# Shaping a nanobody against a Chlamydia anti-sigma factor antagonist

The starting nanobody rests its CDR1 and CDR2 loops on a largely helical face of its target, an anti-sigma factor antagonist from Chlamydia.

Target: MEWIAREYKNIFIVSLKGDMDAVTVPALEEFLTKSIAKGRVNVLLNMEKVFYMSSAGLRTLLSLAKLTQNHNGKLCICCLRDEVADIIRIAGLDKVITIRKAEQESFSDF

Starting nanobody: EVQLVESGGGVVQPGRSLRLSCAASGFNFFFYEMHWVRQAPGKGLEWIGNILLLVITDYNPSLKSLVTISRDDSTNTLYLQMNSLRAEDTAIYYCARSDDHIDYGSDPLDLIDSWGKGTLVTVSS

Here is the predicted structure of the unmutated complex.
């Protein structure tokens, strides 16, 4: 799991690459948790290059959605591949995470 | 304050099914992992299983074929469905909550931060 982080206005955009599973998510969660604690509470995950999502990945997304909400911020996701989008919707995460097709569509959600 | 209130216990005949409910309040139910735990007379706590979100379930292997855990986030209710009940299933059944903190290799009971008062199920002819 690799990522590139950047800022656009009040949005912390993190582009993810690789699988989201029990091996890969701890480092990502630590990075985002620290970033949110420093005030980057509006997080957009670009998941275009994420091809696999396990239950550990779902748990991590839920934890981050809870954390941003606790800091009066928001977690959004864009650019989901169909297989990963299905897993997220079946789990019910789309009820608390706003999902868009593209990064530009997500900017008005913040 | 966190409140977990179990219901649906009582006396049931062997071989029958029973559904227990747990009404949750005082916290945002959607964000938390919920558990069922039981304690038979004179025995220790036995973890039954847990659920996170709608689809992430884990069960005690010895009970996996006999139980199903589900949740309804619109009513803040946790459910335990038990099938083919036996005399050894007589116990107090507890609803429990854990924080969404994953600690691989830990005993699930060690993660629990809130407990209900329990509901008694007696399996007797």
């Amino acid at each position: 799991m690799e990522w590139i982080a950047r800022e656009y206005k009040n949005i912390f955009i993190v582009s993810l690459k690789g699988d989201m599973d029990a091996v890969t998510v701890p480092a990502l969660e630590e990075f985002l948790t620290k970033s949110i604690a420093k005030g980057r509470v509006n997080v957009l995950l670009n998941m275009e290059k994420v091809f696999y999502m396990s239950s550990a990945g779902l748990r991590t997304l839920l934890s981050l959605a809870k954390l941003t909400q606790n800091h009066n911020g928001k977690l959004c996701i864009c650019c989901l591949r169909d297989e990963v989008a299905d897993i997220i919707r079946i789990a019910g995460l789309d009820k608390v995470i706003t999902i868009r097709k593209a990064e530009q569509e997500s900017f008005s959600d913040f | 304050e966190v409140q977990l209130v179990e219901s649906g216990g009582g006396v049931v005949q062997p071989g029958r099914s029973l559904r227990l409910s747990c009404a949750a309040s005082g916290f945002n139910f959607f964000f938390y992992e919920m558990h069922w735990v039981r304690q038979a007379p004179g025995k220790g706590l036995e973890w039954i299983g847990n659920i996170l979100l709608l689809v992430i379930t884990d069960y005690n292997p010895s009970l996996k074929s006999l139980v199903t855990i589900s949740r309804d986030d619109s009513t803040n209710t946790l459910y335990l469905q038990m099938n083919s009940l036996r005399a050894e299933d007589t116990a107090i059944y507890y609803c429990a909550r854990s924080d969404d903190h994953i600690d691989y290799g830990s005993d699930p009971l060690d993660l629990i931060d809130s407990w209900g008062k329990g509901t008694l199920v007696t399996v007797s002819s």

Numbering runs sequentially along each chain. In CDR1, F30 and F31 share target L62 and V96, while E33 forms a salt bridge with target R59. In CDR2, residues L52 through I56 spread nonpolar side chains over a surface that includes target L58, L62, A91 and L93.

All structures and binding outcomes here come from computation, not measurement. Each variant is built on and compared with the incumbent, the best design so far.

## The loops around target L62

L53F/Y104I is predicted to weaken binding sharply. Binder L53 had nestled among target L62, A91 and L93, whereas binder Y104 had no consistent partner. The variant cannot be placed reliably, so crowding by the phenyl ring is only a possible cause.

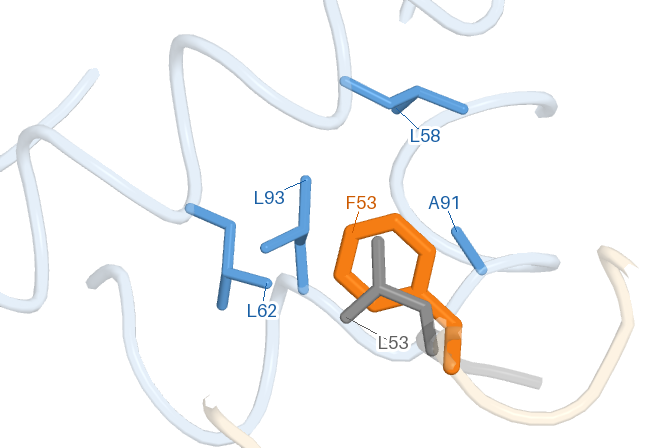
L53F beside target L62, A91 and L93, with the old side chain gray, the new one orange and target residues blue. Throughout, dashed lines are the polar contacts of just the one model drawn; a bond that most other predictions lack is treated as absent in the text.

L53V/V55Y is also expected to be a much weaker binder. Its pose is uncertain, but valine may fall short of leucine's partners, and tyrosine may fit poorly where binder V55 met target I90 and A91.

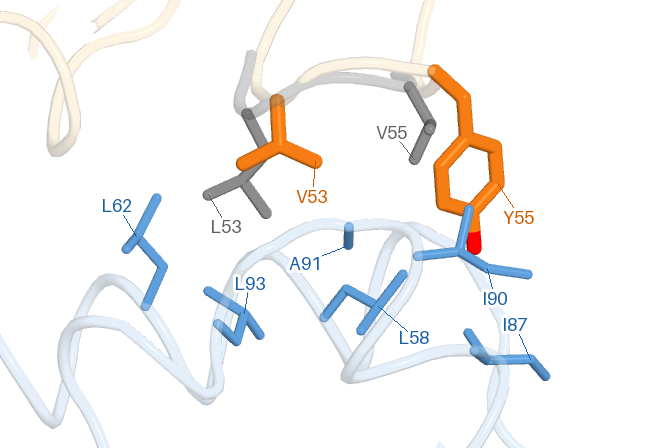
L53V/V55Y near target L62, I90, A91 and L93.

F31N/Y32H is predicted to bind far worse, with no dependable pose. Binder F31 had covered target L62, A65, K66, Q69 and V96, while binder Y32 only grazed K66. Losing the broad phenyl surface is the likelier cause.

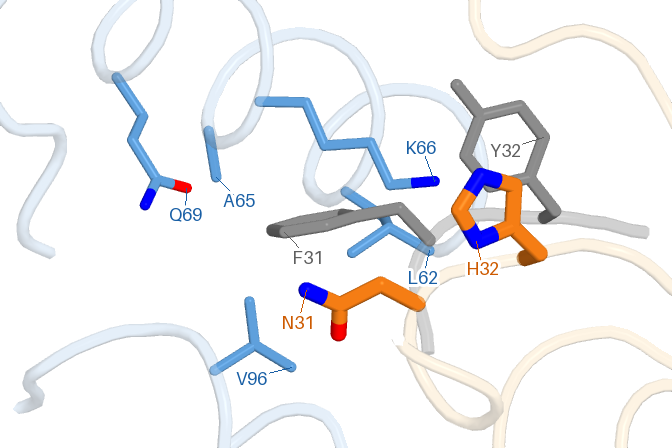
F31N/Y32H near target L62, K66 and V96.

F31T/L53P is predicted to weaken binding severely, again leaving the pose unresolved. Both swaps shrink well-packed side chains, and proline may also distort CDR2.

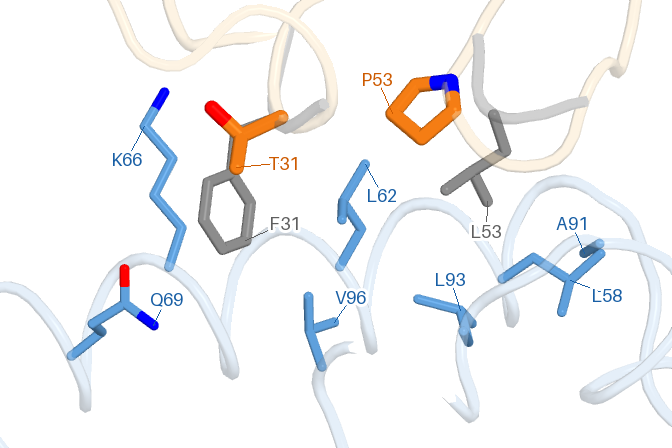
F31T/L53P laid onto the earlier pose, near target L62, K66 and L93.

## Around the target's G92 loop

L54Y/I102W is predicted to leave binding about the same. Binder Y54 keeps the backbone hydrogen bond to target A91 and reaches target G92 and K95, while binder W102 leans on target R59. Extra contact need not bring a gain.

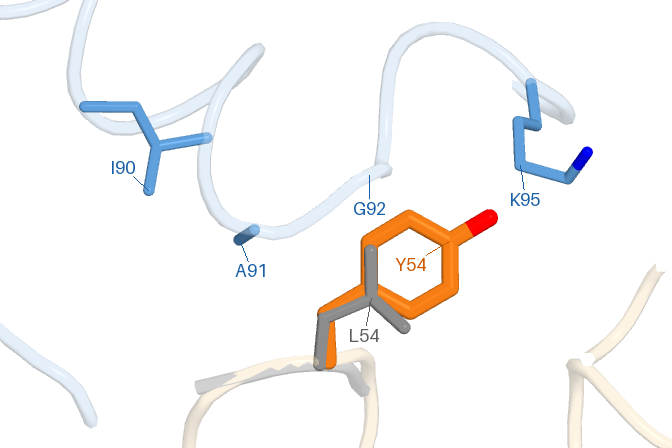
L54Y beside target A91, G92 and K95.

F30W/Y104W is expected to bind much like the incumbent. Binder W30 keeps target V96 but gives up L62 and G92, and binder W104 finds no lasting partner. Those lost contacts appear dispensable. The starting design remains the incumbent.

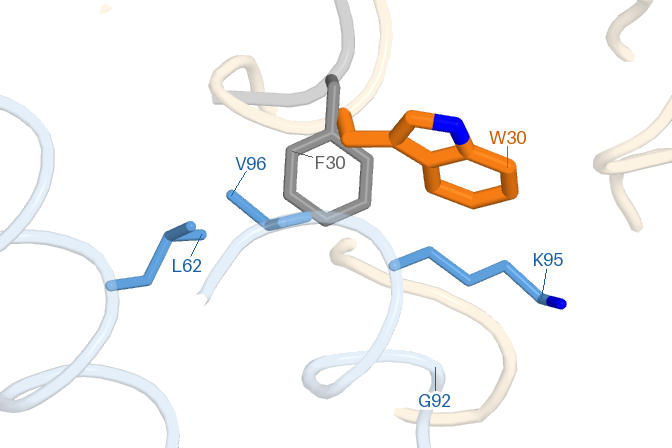
F30W near target L62, G92 and V96.

## Along the target helix from R59 to K66

N28D/D100I is predicted to strengthen binding and becomes the incumbent. Binder position 28 skims target Q69 before and after. Binder D100 had only brushed target S63 and K66, but isoleucine settles onto L62 and S63, and binder F31 gains a backbone hydrogen bond to K66. The added nonpolar packing is a plausible cause, though neither swap is tested alone.

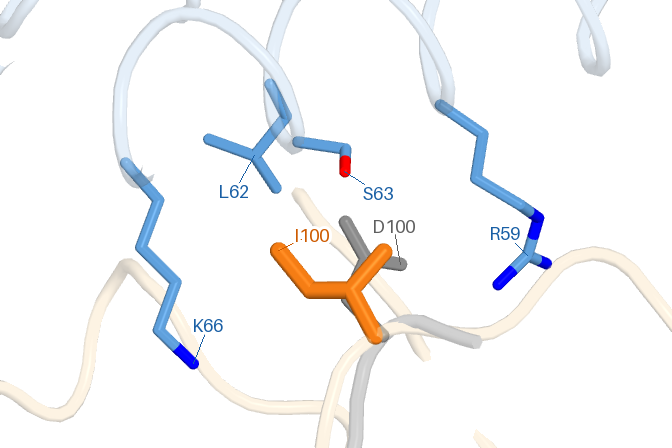
D100I beside target L62, S63 and K66.

L52Q/I100E is predicted to bind worse. Binder Q52 retains its packing and adds a hydrogen bond to target R59, but binder E100 leaves target L62 and S63. The nanobody also loses its E33 salt bridge and F31 hydrogen bond. A carboxylate seems ill suited to covering a leucine.

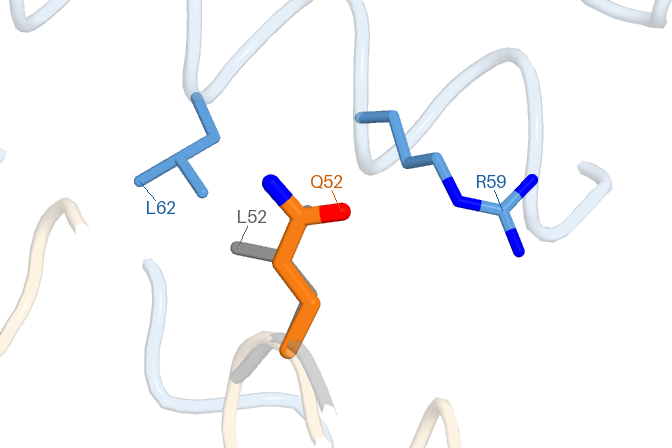
L52Q beside target R59 and L62.

L52R/L53A is expected to be a far weaker binder, and no trustworthy pose emerges. Arginine would bring positive charge close to target R59, while alanine would vacate space among target L58, L62, A91 and L93.

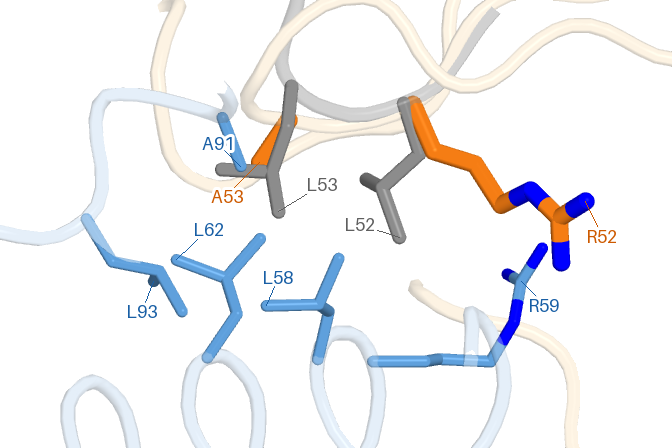
L52R/L53A laid onto the earlier pose, near target R59, L62 and L93.

F31W/L53M is predicted to weaken binding. Binder W31 loses target Q69, binder M53 loses target L58, and the backbone bond from binder L54 to target A91 disappears. Both replacements are hydrophobic, which suggests that shape matters too.

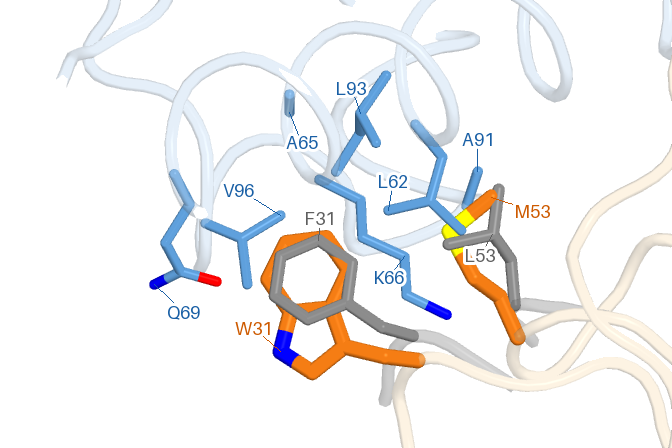
F31W/L53M among target L62, Q69, A91 and V96.

With F31V/Y32M, the nanobody is predicted to bind worse. Binder V31 preserves the backbone bond to target K66 but none of the ring's packing, and binder M32 merely brushes K66, where the incumbent's tyrosine rests. The backbone bond apparently cannot stand in for aromatic surface.

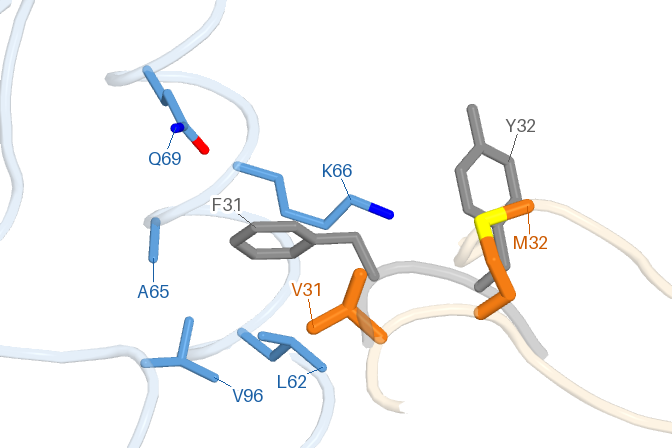
F31V/Y32M near target A65, K66 and Q69.

I100Y/Y104W is expected to be a weaker binder. Binder Y100 hydrogen-bonds to the backbone of target R59 but leaves L62, and binder W104 loses the contacts that the incumbent's tyrosine makes with R59. The binder's F31 hydrogen bond also goes. Again, a new polar contact seems not to repay lost packing.

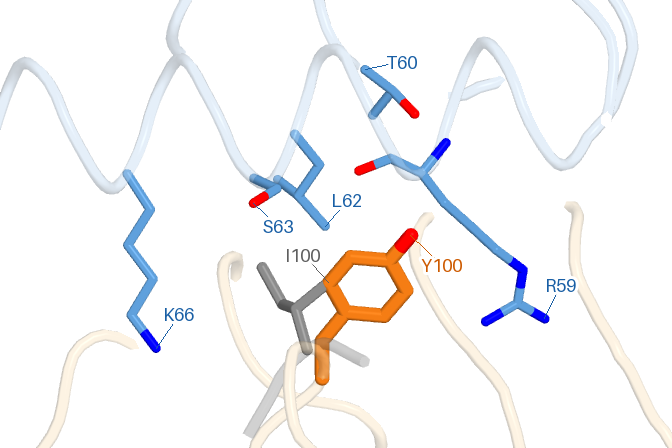
I100Y beside target R59, L62 and S63.

## The flanks of the hydrophobic patch

Y32E/I56Y is predicted to bind much worse. Binder E32 gains a salt bridge with target K66, and binder Y56 reaches target A91. However, binder L52 loses target L62 and binder V55 loses A91, so the bulky tyrosine may be displacing its neighbours.

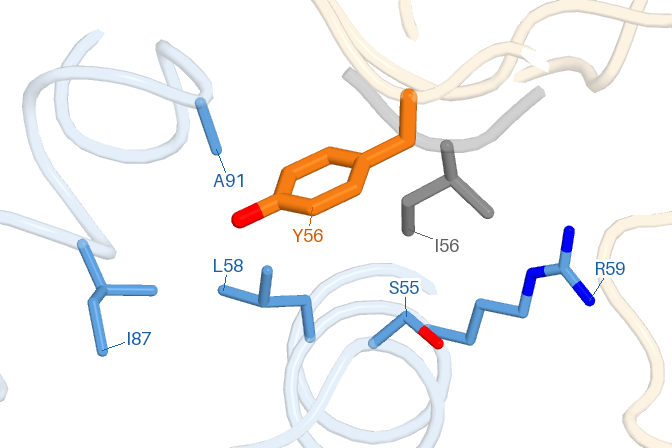
I56Y near target S55, L58 and A91.

F30I/E33Y is predicted to strengthen binding greatly, and both swaps carry forward. Binder I30 keeps only target V96 of phenylalanine's partners, while binder Y33 trades the salt bridge with target R59 for a glancing touch. These sparser contacts do not explain the gain.

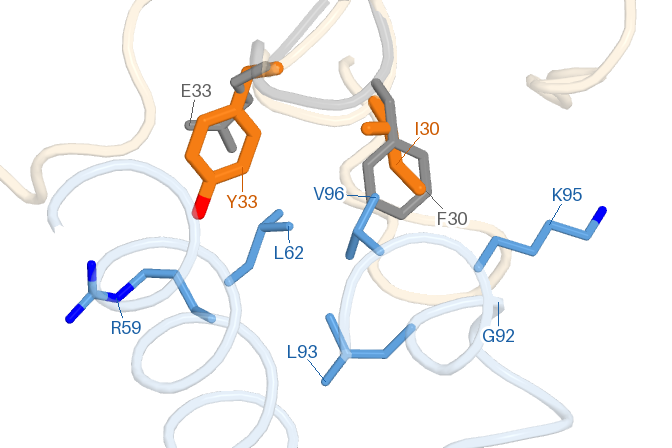
F30I/E33Y near target R59, L62 and V96.

I100P/I102D is predicted to weaken binding. Binder P100 keeps a backbone contact with target R59 but no longer covers L62 and S63, and binder D102 drops isoleucine's packing against R59. Either loss could contribute.

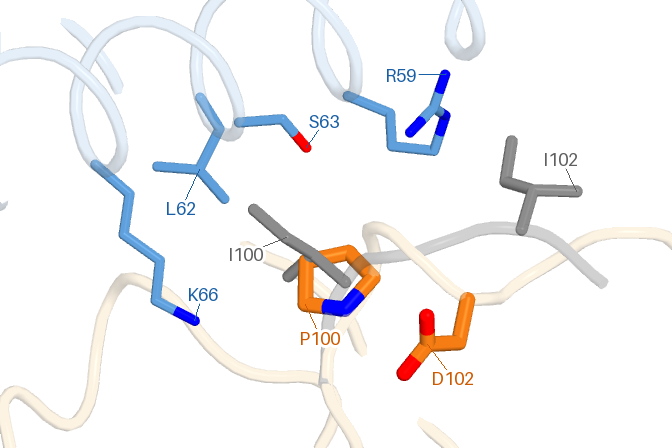
I100P/I102D near target R59, L62 and S63.

I30G/M34L is expected to be a much weaker binder. Binder position 34 has no regular partner in either form, while G30 scarcely reaches target V96. Glycine removes nonpolar bulk and may also loosen CDR1.

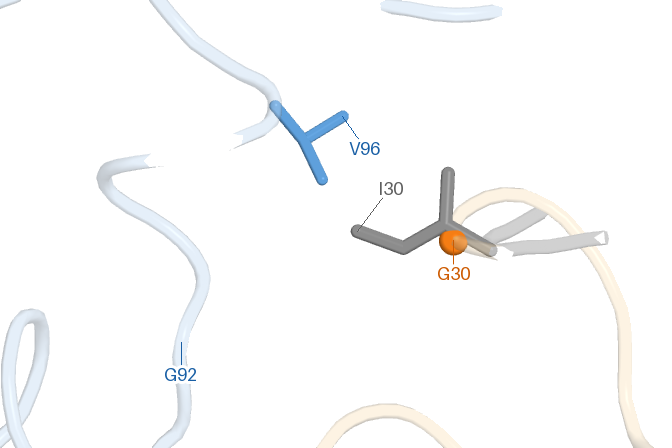
I30G beside target G92 and V96.

L52V/L54R is predicted to bind worse. The shorter binder V52 keeps target R59 but loses L62. Binder R54 holds the backbone bond to target A91 and adds a hydrogen bond to the backbone of I90, yet surrenders packing on A91 and G92. The lost nonpolar cover probably outweighs the new bond.

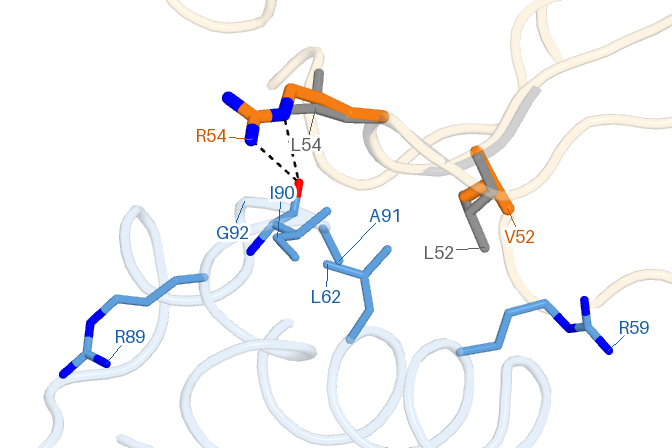
L52V/L54R near target L62, I90 and A91.

## The outer edge of CDR3

I102D/Y104D is predicted to bind better and becomes the incumbent. Binder I102 had lain against target R59, and binder Y104 had no stable partner. Neither aspartate steadily engages the target, but binder H101 now packs against target S63 and hydrogen-bonds to its backbone, while binder L53 regains target L58. The benefit may be indirect, through a resettled loop. Since D102 is tolerated here, proline looks the likelier liability in I100P/I102D.

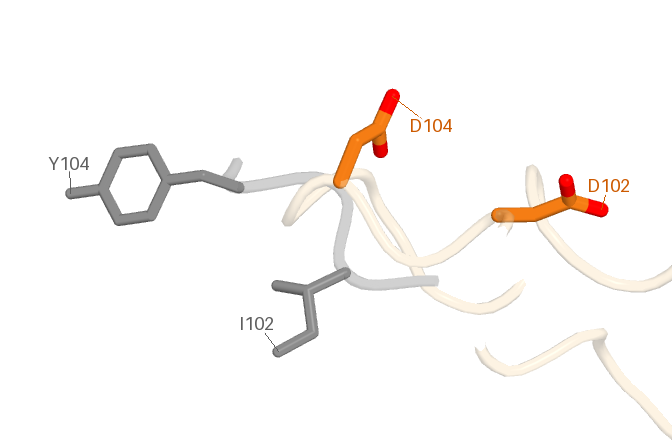
I102D/Y104D with the old binder laid onto the new pose and no target residue close enough to draw.

## The whole interface

The best design overall carries N28D/F30I/E33Y/D100I/I102D/Y104D. Its interface is confidently modelled, and it is predicted to bind far better than the start.

Its sequence: EVQLVESGGGVVQPGRSLRLSCAASGFDFIFYYMHWVRQAPGKGLEWIGNILLLVITDYNPSLKSLVTISRDDSTNTLYLQMNSLRAEDTAIYYCARSDIHDDDGSDPLDLIDSWGKGTLVTVSS

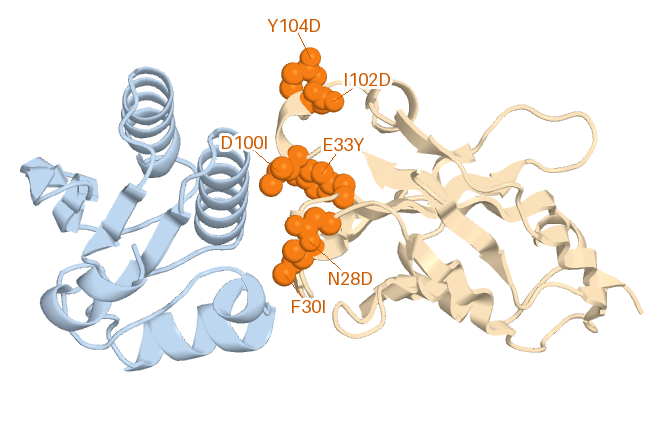
The final complex, with the target pale blue, the binder pale orange and side chains that differ from the start as orange spheres.

The predictions favor closely fitted nonpolar cover around target L62: phenylalanine at binder position 31, leucines at 52 and 53, and isoleucine at 100. Binder position 30 appears to need a hydrophobic side chain reaching target V96. Compact aliphatic residues suit binder positions 55 and 56, beside the backbone bond from 54 to target A91.

Polar contacts fit at the rim, where binder Y32 hydrogen-bonds to target K66, binder D99 forms a salt bridge with the same lysine, and binder H101 meets target S63. The predictions also favor the binder pairs I30 with Y33 and D102 with D104, although individual contributions remain unresolved. They disfavor resizing the central side chains, glycine at 30, proline at 53 or 100, and gaining a hydrogen bond or salt bridge at the cost of central packing.